Learning to bind a Vibrionaceae lysozyme inhibitor domain

The target is a C-type lysozyme inhibitor domain-containing protein from Vibrionaceae.

Target sequence: MKRLLGVTMSASLLAACASPLPHQYACEDGQVFGAMVMSDYALIHVNDAEYELPRIRSASGAQYELEDGSVGLYTKGDDAMLVVGDLSFRECTLSR

Starting minibinder: NDDAEELVKSFVKLMAKDDDDDEALREELEKEIIKEVEGEGDPRVIVRIIRRYMREYFAFAAA

All structures and effects on binding described here are computed predictions, and none has been measured in a laboratory.

In the binder's first helix, Met15 rests against target Ser60, Tyr74 and Thr75, and its backbone hydrogen-bonds to target Ser60 and Lys76. How does Met15Leu compare with the parent, meaning the best design so far?

Result: Predicted affinity is about the same, so Met15 stays. Leucine keeps the backbone bonds and the Ser60 contact but loses Tyr74 and Thr75, which suggests that reaching them from here matters little.

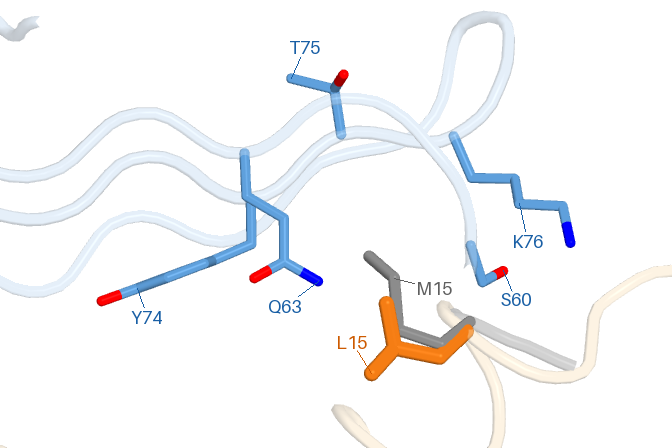
Met15Leu near target Ser60, Tyr74, Thr75 and Lys76, with the old side chain gray, the new one orange and target residues blue. The close-ups each come from a single predicted structure, whose polar contacts are dashed; the text follows the consensus of the predictions, so the two can differ.

Binder Asp19, in the loop after that helix, has no steady partner on the target. What does Asp19Glu do?

Result: Predicted affinity increases, and this variant becomes the parent. Glu19 forms a salt bridge with target Lys76 and a hydrogen bond with target Ser60, probably because its extra methylene brings the carboxylate within reach. This seems to outweigh losses nearby: binder Met15 leaves target Tyr74 and Thr75, and binder Lys17 loses a hydrogen bond to the Lys76 backbone.

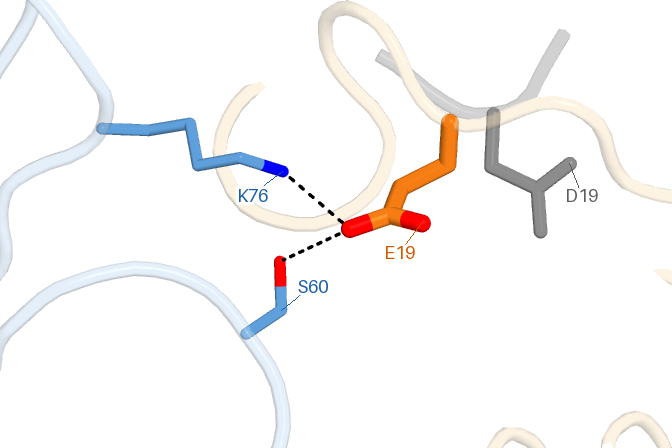
Asp19Glu with target Ser60 and Lys76.

Ile33, in the binder's second helix, makes no lasting contact with the target. Does Ile33Ser matter?

Result: The variant is predicted to bind worse and is dropped. Serine also stays off the target, while contacts shift around binder Leu14, Met15 and Lys17. A small polar residue may support the helical bundle less well than isoleucine.

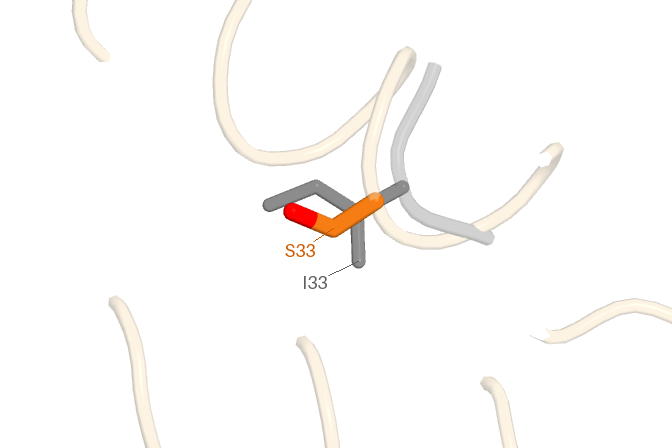
Ile33Ser, with no target residue near enough to draw.

Binder Asp3, early in the first helix, holds no stable target contact. What follows from Asp3Glu?

Result: Predicted affinity is essentially unchanged, and the parent stands. Binder Arg44 trades a hydrogen bond to the target's Gly85 backbone for contact with target Gly69, but Glu3 itself finds no partner.

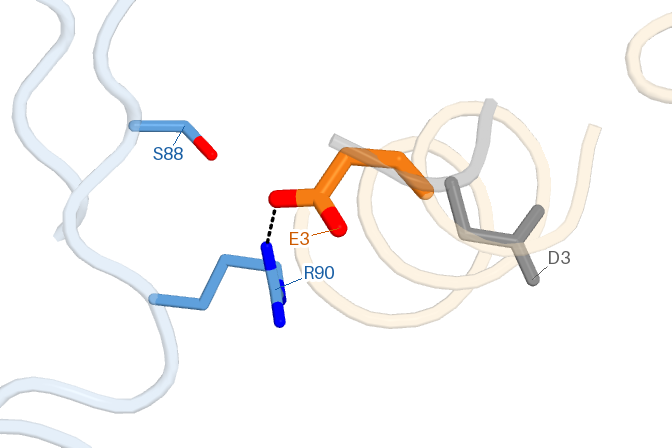
Asp3Glu with target Ser88 and Arg90.

Glu6, in the binder's first helix, only grazes target Arg90. What happens when Glu6Asp shortens it?

Result: The variant is predicted to bind about as well, and Glu6 remains. Aspartate grazes Arg90 too, so neither acid appears to contribute much.

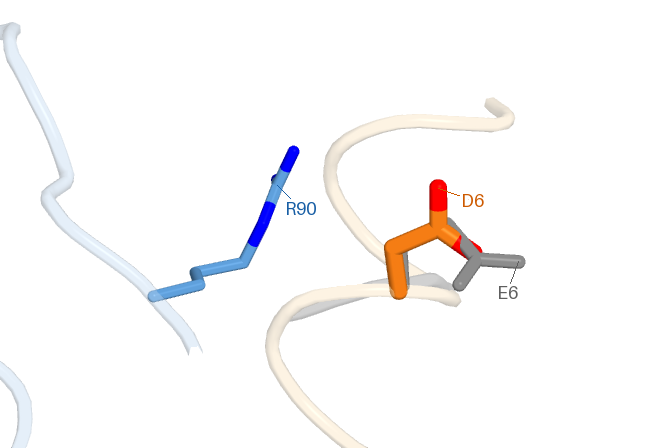
Glu6Asp beside target Arg90.

Ala63 ends the binder chain and does not engage the target. What is the effect of Ala63Gln?

Result: This variant is predicted to bind better and becomes the parent. The glutamine has no steady target partner either, so the contacts do not explain the gain.

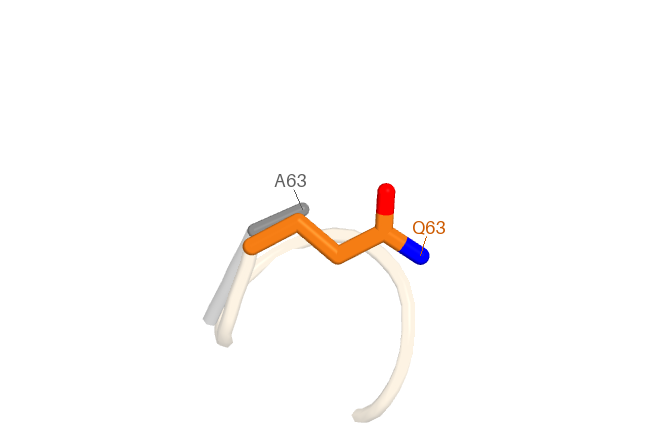
Ala63Gln, with no target residue within drawing range.

Lys13, on the binder's first helix, forms a salt bridge with target Glu91. How does Lys13Phe fare?

Result: Predicted affinity decreases sharply, and Lys13 is kept. The salt bridge disappears and the ring finds no lasting contact in its place. An uncharged aromatic group is presumably a poor match for this acidic spot.

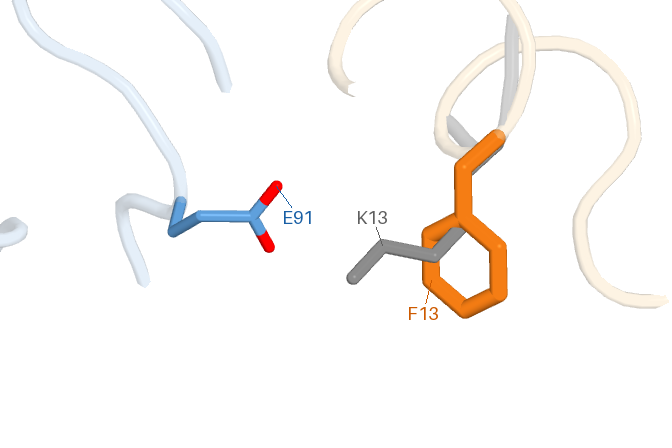
Lys13Phe with target Glu91.

In the binder's third helix, Arg48 has no regular target contact, while Arg51 hydrogen-bonds to target Gln63 and the backbone of target Arg57. What do Arg48Lys and Arg51Met do together?

Result: The pair is predicted to bind far worse and is discarded. Lys48 gains a salt bridge with target Glu65 and Met51 leans on target Tyr74, but the Arg51 hydrogen bonds are gone. Their loss is a plausible cause, although this variant cannot separate the two changes.

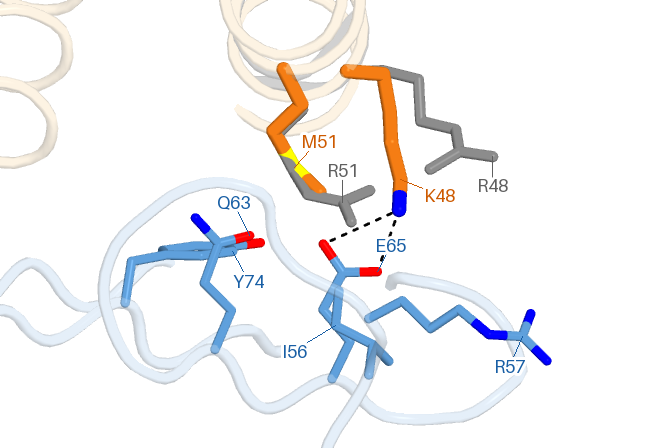
Arg48Lys and Arg51Met with target Ile56, Arg57, Gln63, Glu65 and Tyr74.

Leu7, in the binder's first helix, nestles against target Met81 and Arg90. What comes of Leu7Pro?

Result: There is a large decrease in predicted affinity, so Leu7 stays. Proline touches Arg90 but no longer reaches Met81. It also lacks the backbone hydrogen used in helical bonding, so both packing and the helix may suffer.

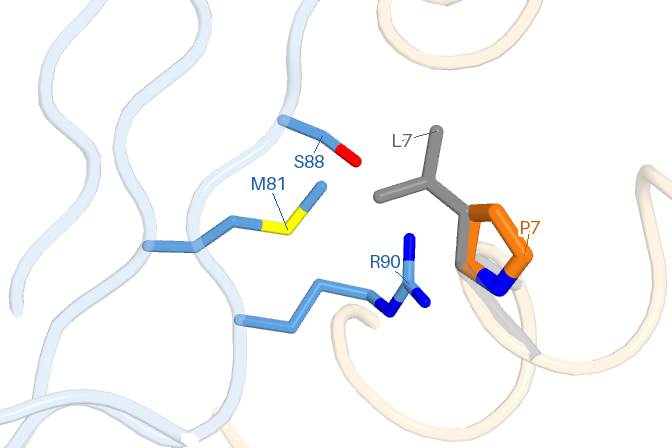
Leu7Pro with target Met81, Ser88 and Arg90.

Val47, in the binder's third helix, sits against target Tyr74. Does Val47Ile make a difference?

Result: Predicted affinity holds about level, and valine is retained. Isoleucine keeps Tyr74 and adds target Val83, but binder Pro43 loses Val83 and binder Arg44 loses target Gly85. The gains and losses may cancel.

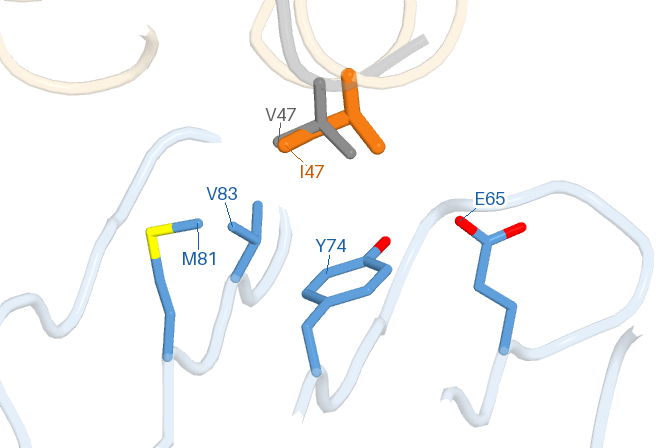
Val47Ile with target Tyr74, Met81 and Val83.

Binder Leu14, in the first helix, lies among target Tyr74, Lys76, Asp79 and Ala80, and binder Arg51 bonds to target Arg57 and Gln63. How do Leu14Tyr and Arg51Lys perform in combination?

Result: The variant is predicted to bind much worse and is set aside. It cannot be placed reliably on the target, so its contacts are unknown. Tyrosine might crowd the leucine's site and lysine might miss the arginine's bonds, but neither can be singled out here.

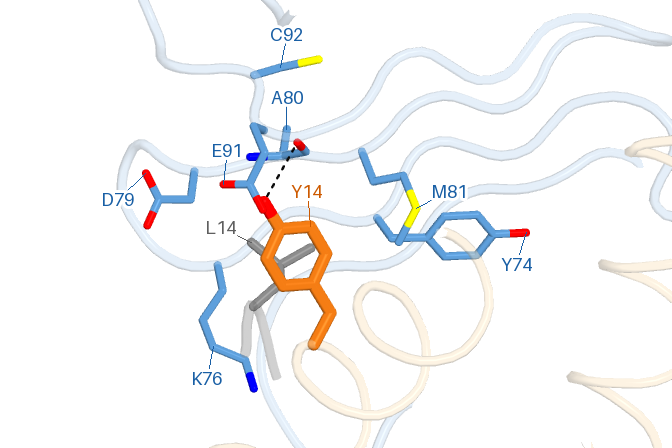
Leu14Tyr with target Tyr74, Lys76, Asp79, Ala80 and Met81.

Near the start of the binder's third helix, Arg44 touches target Ser70 and Gly85, while Ala62 at the far end has no steady partner. What happens with Arg44Lys and Ala62Asn?

Result: Predicted affinity increases, and both changes enter the parent. Lys44 settles against target Gly69, Asn62 makes no lasting contact, and binder Pro43 leaves target Val83. These contacts do not reveal which change helps.

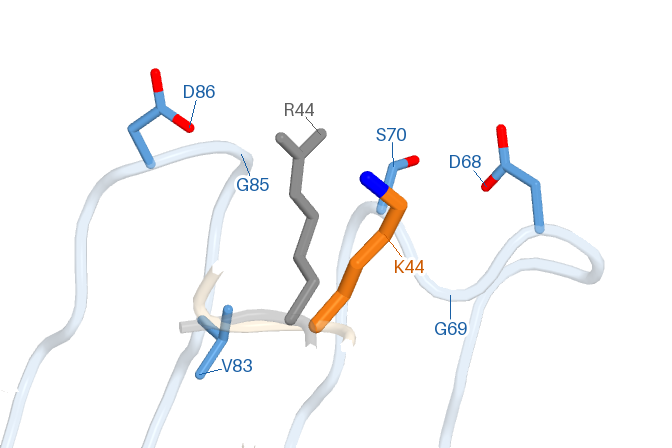
Arg44Lys with target Asp68, Gly69, Ser70, Gly85 and Asp86.

Binder Lys44 now touches target Gly69. What if Lys44Arg restores the arginine while binder Asn62 stays?

Result: Predicted affinity decreases, so lysine is kept, having shown an advantage of its own in this background. Arginine touches target Gly69 and Ser70, and binder Pro43 regains target Val83. Added contacts evidently need not help, and the reason lysine is preferred remains unclear.

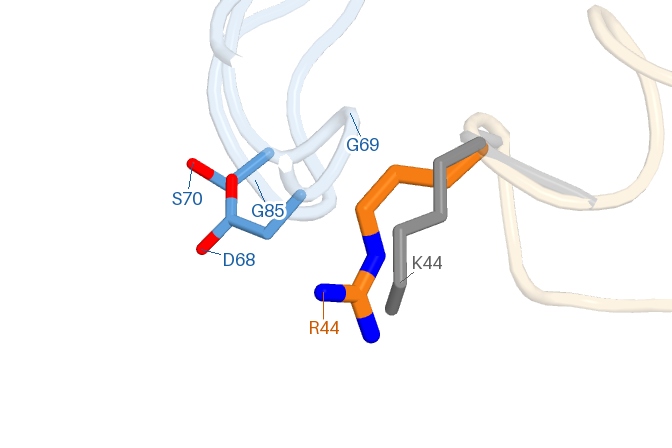
Lys44Arg with target Asp68, Gly69, Ser70 and Gly85.

Binder Arg51 lies along target Ile56 while bonding to target Gln63 and the Arg57 backbone. What does Arg51Lys do alone?

Result: The variant is predicted to bind worse, and Arg51 stays. Lysine exchanges those contacts for a salt bridge with target Glu65. Positive charge alone seems insufficient, probably because arginine's longer reach and branched tip let it bond to several partners at once.

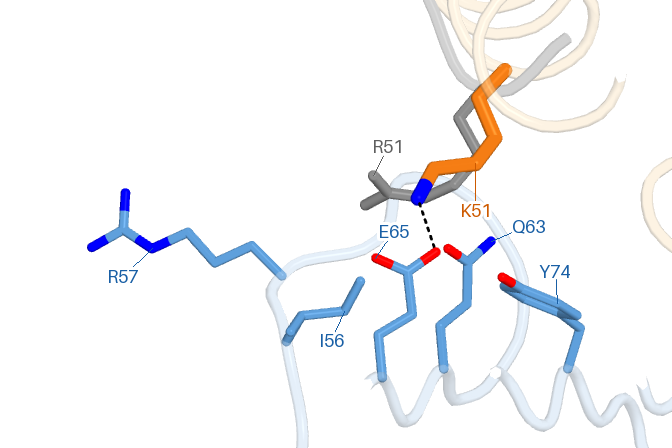
Arg51Lys with target Ile56, Arg57, Gln63 and Glu65.

Binder Leu7 still rests on target Met81 and Arg90. How does Leu7Arg turn out?

Result: Predicted affinity decreases greatly, and the change is rejected. Arginine keeps Met81 and hydrogen-bonds to target Ser88, but brings a positive charge close to Arg90. Repulsion is the likely cost, and together with the proline variant this points to an uncharged, helix-friendly residue here.

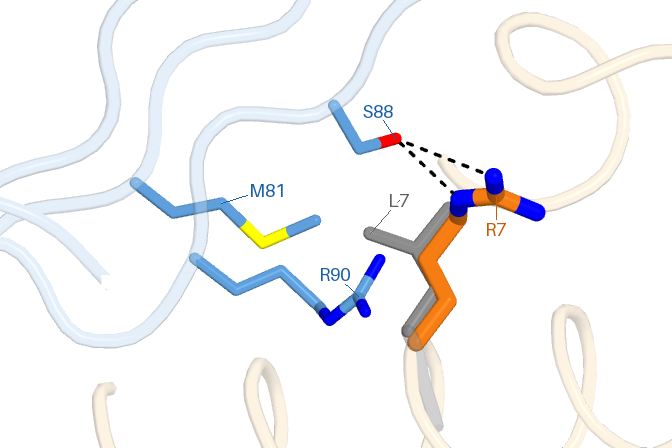
Leu7Arg with target Met81, Ser88 and Arg90.

In the present parent, binder Glu6 lies against target Arg90. What does Glu6Asp do in this setting?

Result: Predicted affinity again barely moves, and Glu6 is retained. Aspartate keeps the Arg90 contact, so the acid's length seems unimportant.

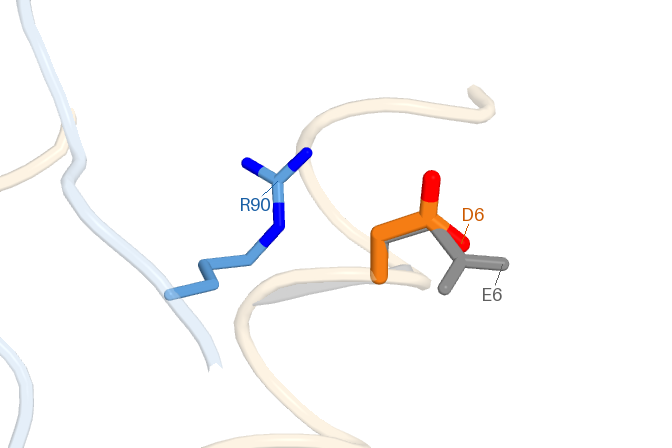
Glu6Asp with target Arg90.

In the binder's third helix, Pro43 touches target Asp86 and Val47 touches target Tyr74. What do Pro43Ala and Val47Phe bring?

Result: The variant is predicted to bind far worse and is not kept. Phe47 contacts target Tyr74, Met81 and Val83, while Ala43 only brushes the target. Binder Arg51 loses its bonds to target Arg57 and Gln63 and pairs with target Glu65 instead. The bulky ring may shift the helix, though removing the proline could also be responsible.

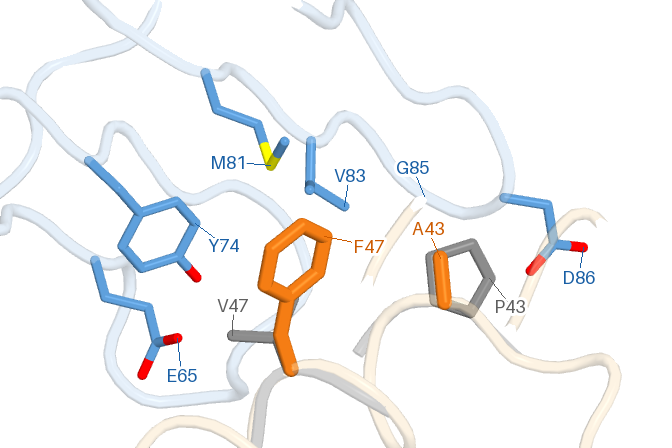
Pro43Ala and Val47Phe with target Glu65, Tyr74, Met81, Val83 and Asp86.

The best design overall carries Asp19Glu, Arg44Lys, Ala62Asn and Ala63Gln. It is predicted to bind far better than the start, and its interface is modelled with confidence.

Final sequence: NDDAEELVKSFVKLMAKDEDDDEALREELEKEIIKEVEGEGDPKVIVRIIRRYMREYFAFANQ

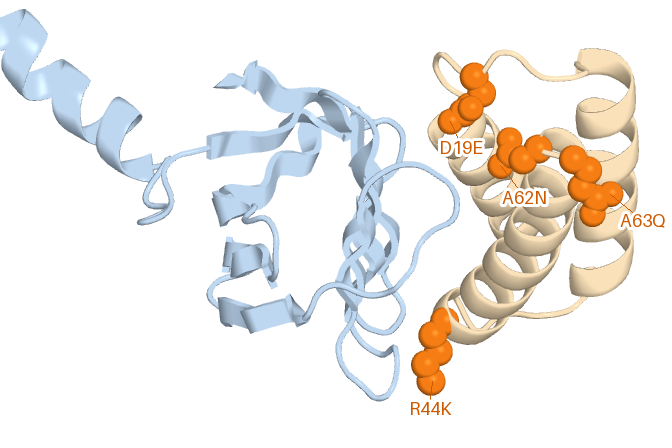
The final complex, with the target pale blue, the binder pale orange and side chains that differ from the start as orange spheres.

The predictions favor a binder whose first and third helices lay nonpolar side chains across the target's strands. Binder Leu7, Phe11, Leu14 and Val47 cover the patch around target Tyr74 and Met81, while binder Met15 and Phe58 meet the target loop at Ser60. Leucine is tolerated at binder position 15 and isoleucine at 47. Phe11 and Phe58 are never varied, so their roles rest on contacts alone.

Around that patch, the predictions favor polar side chains of suitable charge and reach: binder Lys13 for target Glu91, binder Glu19 for target Lys76, and binder Arg51 for target Gln63 and the Arg57 backbone. Binder Lys17 also pairs with target Asp79, though it is untested. Lysine at binder position 44 and glutamine at 63 are preferred without a clear structural reason.

On the binder, the predictions argue against proline or arginine at position 7, phenylalanine at 13, serine at 33 and replacing Arg51. Aromatic rings at 14 and 47 also call for caution, although each appears only alongside another change.